Mutating a minibinder against a DUF4258 protein

The target was an archaeal DUF4258 domain-containing protein.

Target sequence: MKNAQEKYLEGLKRKLATYTKKDIQFNEPHFTQQMIMREGKKKEVIYHLLNPEKLVYAYKQEGKYGDTVHSLHFKVNEVRTLRLPVIFDRNNKKSLYILTYIMRYRSWQNMIKKKDEY

Starting binder: SYEELEKIAAGMTPEEVHQFGDQYQDRVIDNMFKRNMSKAEILAKDRELEDFFWEQGERALANQ

This is the structural model for those sequences.
């Protein structure tokens, strides 16, 4: 039986598969400021959101206006983790709203992943 | 202060350290942007906080 985190991640991957590029909205200008500051590229963000094989961790939190924020963690490589906090279907419209761009320069995904729980 | 943050983190699991650190760092960095601080200052603080919470996460992992 898969644990709760694995079920949550599978659900997120299935949910992400229902979106296309036109559904993605960025919290501008904040998103682009954060991305450029950290030398990111928007096309790479869109790629990971629509091809979420690298999604390895996530958690939920309540946002400022009662929205559920999902903090998605993508394993870019062994030493970098792309974190994207997102809101699904904001205002009851089909959309994927990206709050900010965060690149972690440590392998956070390996630290918080419990190896022997499987 | 980092001393206060250390005390807060001392009883946390690695997951709690990560989630707390994410939220704290987001708030600090957002405030620095709002204050029009330089790119260099913001990047330096971003790395400083990342290193700090990484160390707290390692300590929490060792305690499990």

All structures and effects described here were computed with a structural model, so they are plausible predictions that have not been verified by measurement.

In trial 1, the D46→L + E50→Y + Q64→I variant was predicted to bind far less tightly than the starting binder, which remained the working design. On binder helix 3, D46 had formed a salt bridge with target R38, while E50 had paired with target R104 and hydrogen bonded to target W108. Binder Q64, at the tail, had made no steady contact. The variant could not be placed reliably, plausibly because those arginines had lost acidic partners.

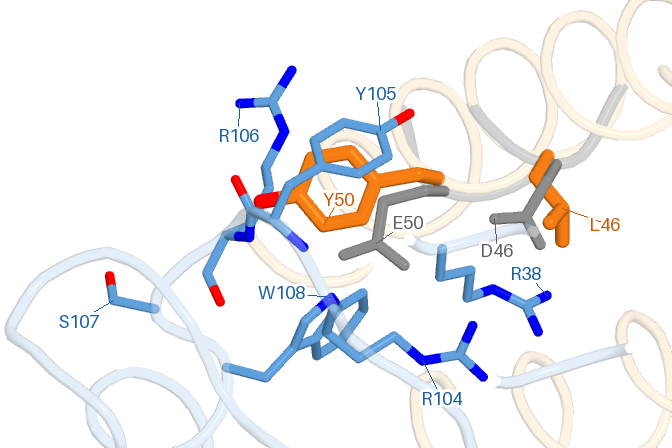
E50→Y and D46→L laid onto the earlier pose near target R38, R104 and W108, with old side chains gray, new ones orange and target residues blue. The close-ups each come from a single predicted structure, whose polar contacts are dashed; the description keeps to bonds found in a majority of the models.

In trial 2, W54→Y tightened the binder's predicted hold and was carried forward. On helix 3, the tryptophan had rested against target R106, S107, W108 and M111, and the smaller tyrosine kept R106 and W108. Elsewhere, binder D22 gained packing against target Y59, and binder E50 gained a hydrogen bond to the backbone of target R106. A slimmer aromatic ring may have let the surrounding residues settle better.

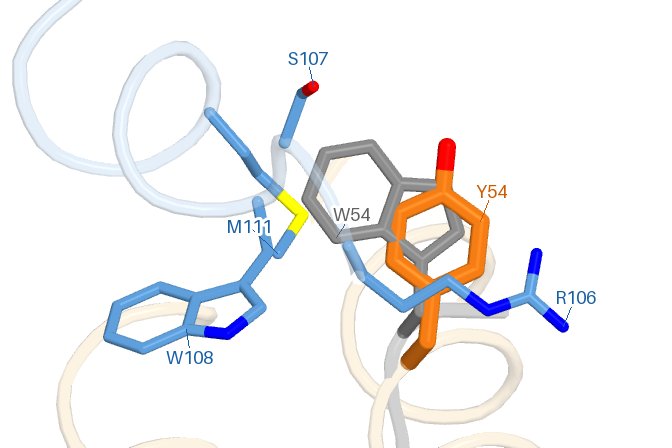
W54→Y beside target R106, S107, W108 and M111.

Trial 3's Q23→W + D30→L + K39→E mutant was expected to bind far less avidly than the working design. Binder Q23 had touched target Q61, binder D30 had hydrogen bonded to target H30, and binder K39 had lain against target M37. No dependable arrangement emerged, so the added bulk, the removed hydrogen bond and the charge reversal all remained possible causes.

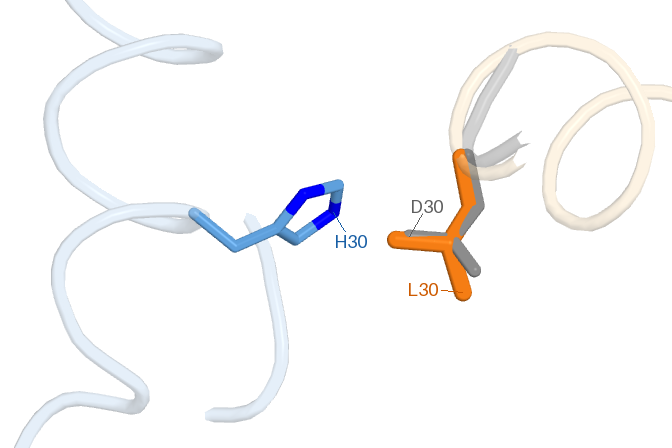
D30→L laid onto the earlier pose beside target H30.

In trial 4, the H18→V + E50→W + D51→E variant was modelled as binding much less tightly. On helix 2, binder H18 had hydrogen bonded to target H73 and touched target W108 and I112, whereas valine reached only I112. Binder W50 kept the hydrogen bond to the target R106 backbone but lost target R104, and binder E51 lacked the aspartate's salt bridge to target R106. Hydrogen bonds to target Y57 also disappeared, suggesting a cost spread across both helices.

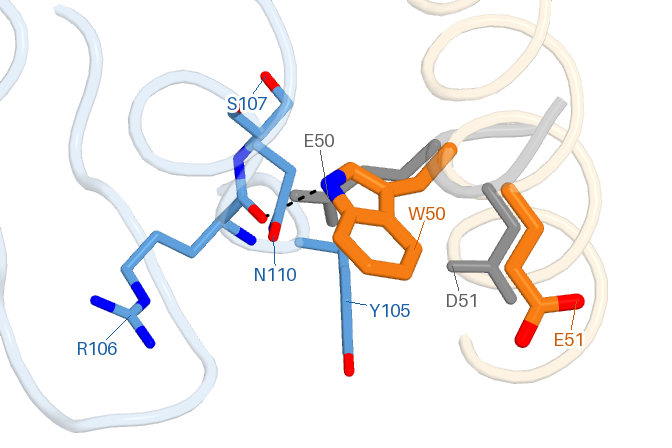
E50→W and D51→E near target Y105 and R106, with the old binder laid onto the new pose.

In trial 5, R47→Y alone left the computed hold far looser. The helix 3 arginine had lain against target Y105, which the tyrosine only grazed. Helix 2 picked up contacts, including a hydrogen bond from binder D26 to target H30, but binder H18 and Q19 lost theirs to target H73 and Y57. The rigid ring may have fitted less well than the flexible arginine and shifted the whole binder.

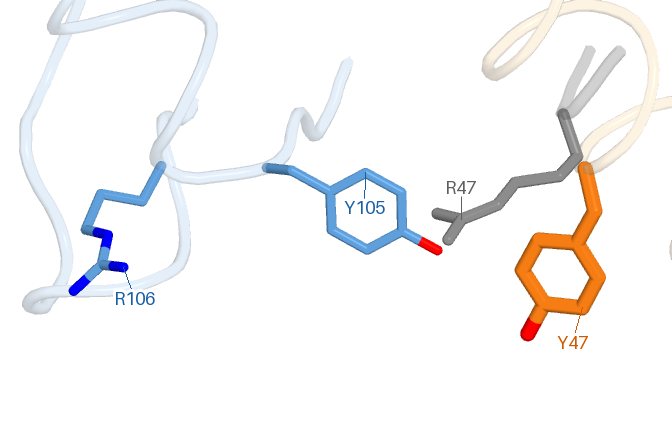
R47→Y beside target Y105 and R106.

Trial 6's H18→F + D22→E + D51→Y mutant was predicted to bind much less avidly. Binder F18 lay against target Y57, H73, W108 and I112, without the histidine's hydrogen bond. Binder E22 hydrogen bonded to target H73 but formed a salt bridge only with target R83, where the shorter aspartate had also engaged target R104. Binder Y51 gave up the salt bridge to target R106. The extra packing apparently could not repay the lost charge pairs.

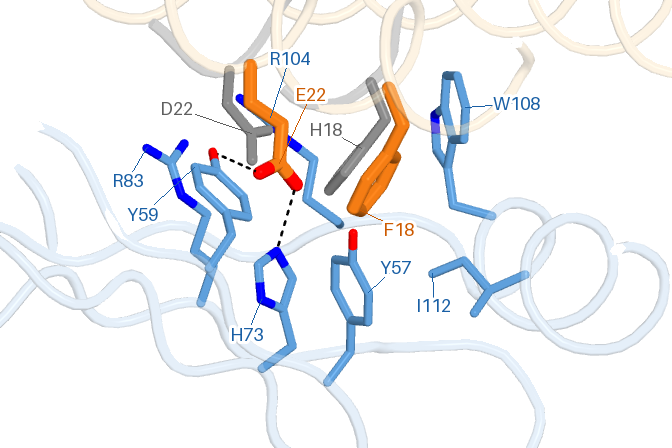
H18→F and D22→E among target Y57, H73, R83, R104 and W108.

In trial 7, the P14→L + D26→E + I29→Y variant was computed to bind far less tightly. Along helix 2, binder P14 had only brushed target M111, binder I29 had skimmed target Q34 and R38, and binder D26 had paired with target R83. Larger side chains may have crowded this face, but the variant's placement was too uncertain to tell.

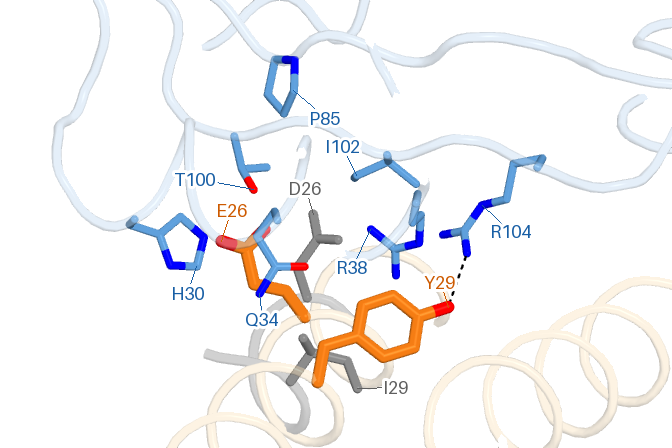
D26→E and I29→Y near target H30, Q34, R38 and R104.

In trial 8, S1→G + E15→D + H18→L made the predicted hold tighter, and all three joined Y54 in the working design. Binder position 1 had no lasting contact either way. Binder D15 kept the hydrogen bond and packing with target Y57 and added a salt bridge to target K115. Binder L18 gave up the hydrogen bond to target H73 and nestled against target Y57, Y59 and W108, an aromatic patch that should suit a nonpolar side chain. Binder Y54 and L61 also gained contact with target S107 and K114, respectively. Either helix 2 mutation, or both, could have supplied the benefit.

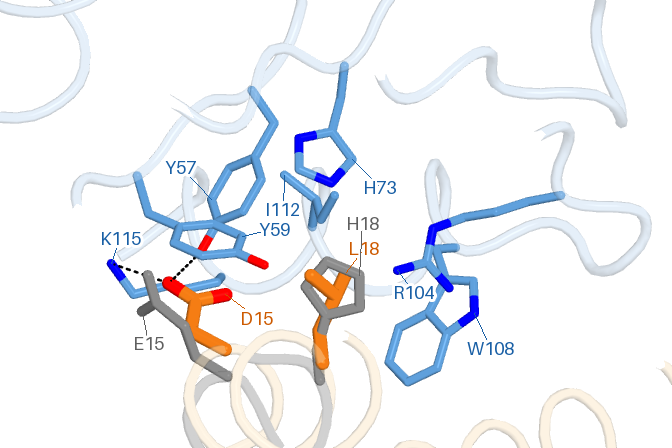
H18→L and E15→D among target Y57, Y59, H73, W108 and K115.

Trial 9's D15→E + L18→M + I42→S mutant was expected to bind less avidly than this new working design. Binder E15 lost the salt bridge to target K115 and hardly reached target Y57. Binder M18 kept the leucine's aromatic partners, while the small, polar S42 on helix 3 surrendered most of the isoleucine's contact with target M37. That made binder positions 15 and 42 the likelier culprits.

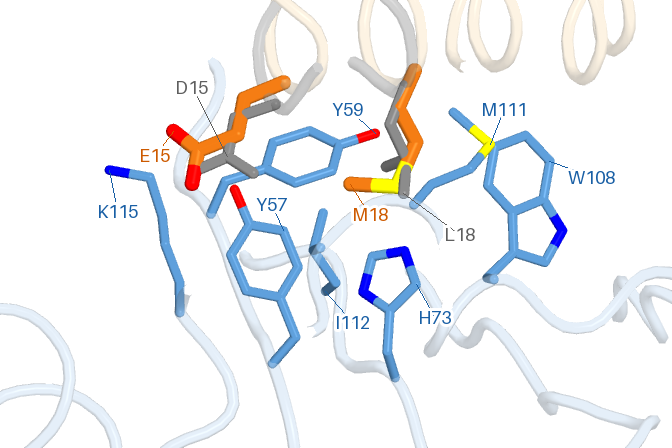
L18→M and D15→E near target Y57, Y59, W108 and K115.

In trial 10, the D15→E + L18→I + Y54→W variant was predicted to bind less tightly. Binder E15 still touched target Y57, but without the hydrogen bond or the salt bridge to target K115. Binder I18, which branches closer to the backbone than leucine, exchanged target Y57 and Y59 for M111 and I112. Binder W54 touched the same residues as the tyrosine, though trial 2 suggested that this reversal could also have contributed.

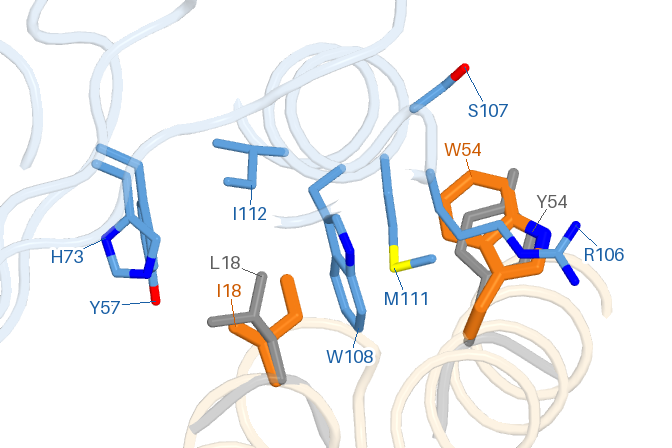
L18→I and Y54→W near target Y57, R106, W108, M111 and I112.

In trial 11, F33→Y + L43→Q + D46→F left the modelled hold much looser. Binder F33 and L43 had both leaned on target M37, and binder D46 had paired with target R38. The variant found no convincing position. Adding polarity around a methionine while taking an acid from an arginine probably mismatched both spots.

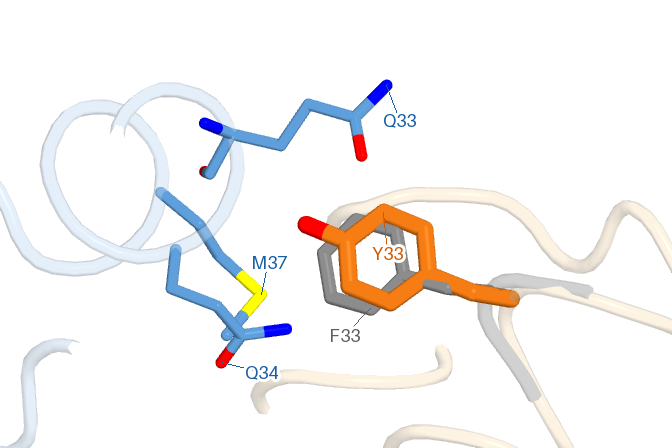
F33→Y laid onto the earlier pose beside target Q33, Q34 and M37.

Trial 12's Q23→G + E58→Y + L61→H mutant was computed to bind far less avidly. Binder position 23 lost a marginal contact with target Q61, binder Y58 only grazed target M111 where the glutamate had packed, and binder H61 kept the leucine's contact with target K114. These small changes did not explain so large a drop, although glycine may have destabilized helix 2.

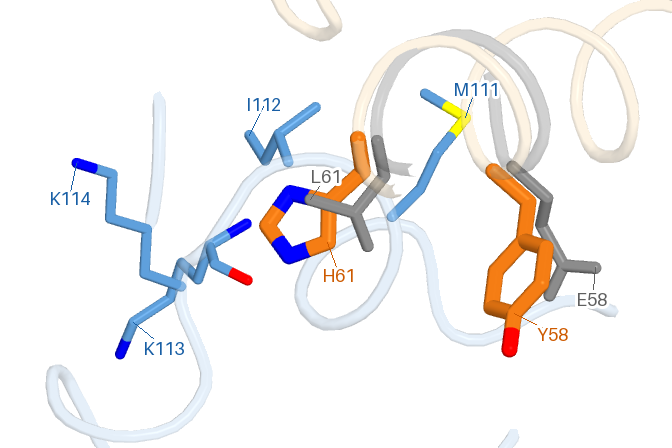
L61→H and E58→Y beside target M111 and K114.

In trial 13, the L18→W + D22→Q + D26→W variant was expected to bind much less tightly. Binder D22 had formed salt bridges with target R83 and R104, and binder D26 had shared R83. Both acids became neutral, and a much bulkier residue replaced the leucine at the aromatic patch. Either change might explain why no reliable complex emerged.

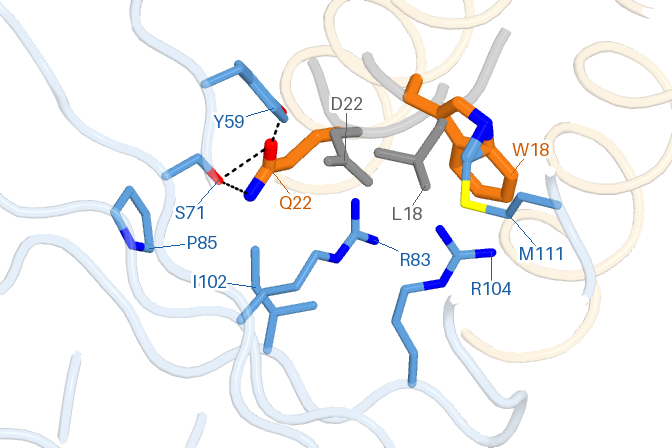
D22→Q and L18→W near target Y59, R83, R104 and M111.

In trial 14, L43→A + D46→E + D51→A loosened the predicted hold. Binder E46 preserved the salt bridge to target R38, but the alanines lost the leucine's packing with target M37 and the aspartate's salt bridge to target R106. Binder E50 also let go of target R106. The truncations therefore seemed more costly than the longer acid.

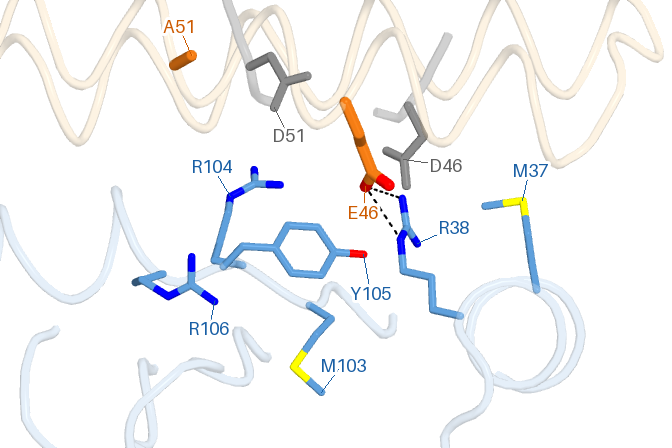
D46→E and D51→A near target M37, R38 and R106.

Trial 15's Q19→I + D22→A + F33→Y mutant was modelled as binding far less avidly. Binder Q19 had hydrogen bonded to target Y57, and binder D22 to target Y59 in addition to pairing with the arginines. Neither new side chain could do this, and binder position 33 gained a hydroxyl near target Q34 and M37. Lost polar bonds were a reasonable explanation, though the variant could not be positioned with confidence.

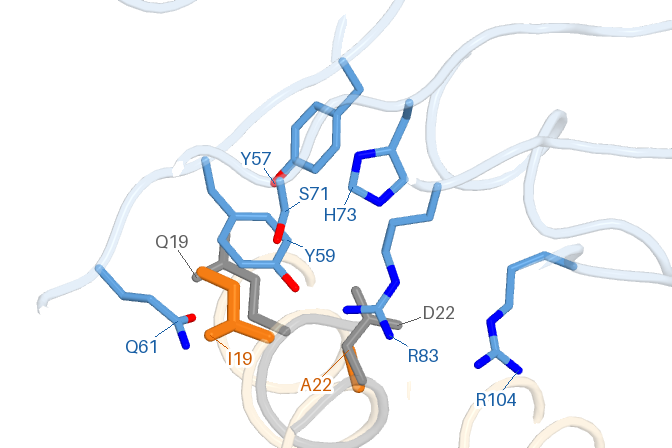
D22→A and Q19→I near target Y57, Y59, R83 and R104.

In trial 16, the D22→A + D26→T + D46→L variant was predicted to bind far less tightly. Each mutation removed an aspartate that had paired with a target arginine, among R83, R104 and R38. No trustworthy placement remained, which again suggested that these charge pairs anchored the binder.

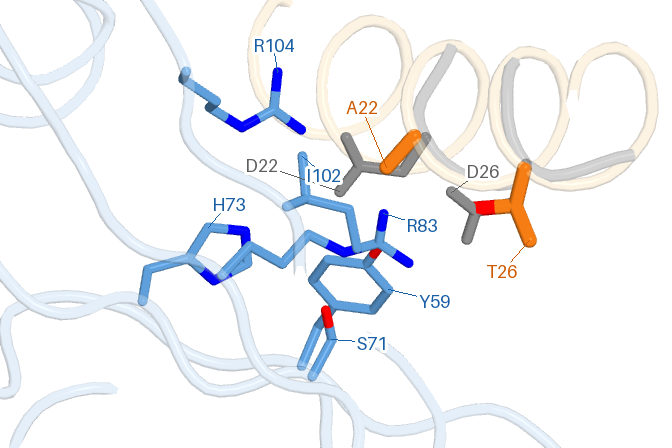
D22→A and D26→T laid onto the earlier pose near target Y59, R83 and R104.

In trial 17, L18→F + L43→F + L61→D left the computed hold far looser. The binder's leucines had met the target's aromatic patch, M37 and K114, respectively. The phenylalanines may have been too bulky, and any pairing of binder D61 with target K114 could not be judged because the complex was too uncertain.

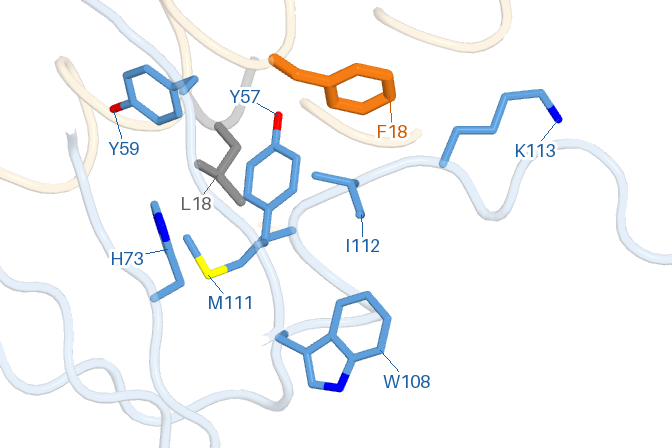
L18→F among target Y57, Y59, H73 and W108.

Trial 18's F33→M + E50→D + E58→K mutant was expected to bind more avidly and became the working design. Binder M33 touched target Q33 in place of Q34 and M37. Binder D50 lost target R106, kept the hydrogen bond to the target Y105 backbone and gained a salt bridge to target R104. Binder K58 only brushed target M111, where the glutamate had packed. Elsewhere, binder V17 met target W108, and binder D22 and D30 gained hydrogen bonds to target H73 and Q34, while binder Y54 and L61 lost target S107 and K114. The new salt bridge was a plausible contributor, but no mutation was tested alone.

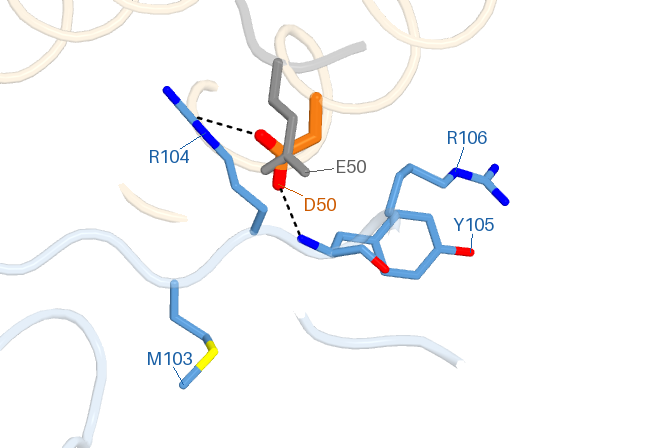
E50→D beside target M103, R104, Y105 and R106.

The best design overall was that of trial 18, carrying S1→G + E15→D + H18→L + F33→M + E50→D + W54→Y + E58→K. It was predicted to bind far better than the start, with a confidently modelled interface.

Final binder: GYEELEKIAAGMTPDEVLQFGDQYQDRVIDNMMKRNMSKAEILAKDRELDDFFYEQGKRALANQ

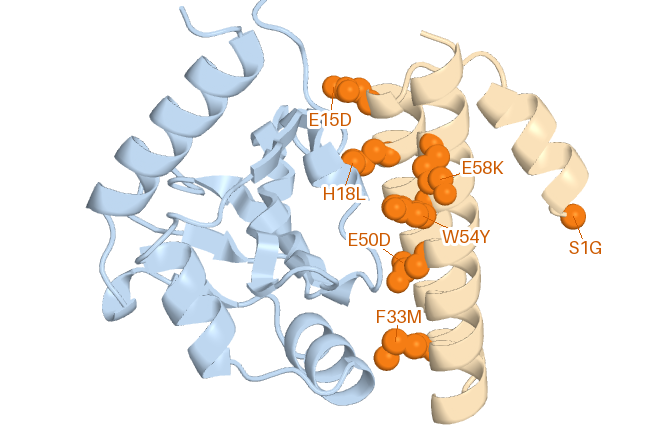
The whole final complex, with the target pale blue, the binder pale orange and side chains that differ from the start as orange spheres.

Taken together, the predictions favored a binder that met the target's arginines with acids: D22 facing target R83 and R104, D26 facing target R83, D46 facing target R38, D50 facing target R104, and D51 facing target R106. The best design used aspartate throughout, although glutamate preserved the salt bridge at binder position 46. The predictions also favored binder D15 and Q19 hydrogen bonding to target Y57, with D15 reaching a target lysine (K114 in the final complex).

For packing, they favored moderate size: leucine at binder position 18 against target Y57, Y59 and W108, tyrosine at binder position 54 against target R106 and W108, aliphatic binder I42 and L43 against target M37, and binder R47 along target Y105. They disfavored tyrosine at binder position 47, as well as variants that neutralized the arginine-facing acids, trimmed the side chains around target M37 or added large aromatics to helix 2. Only W54→Y and R47→Y were tested singly, so the other preferences were inferred from combinations.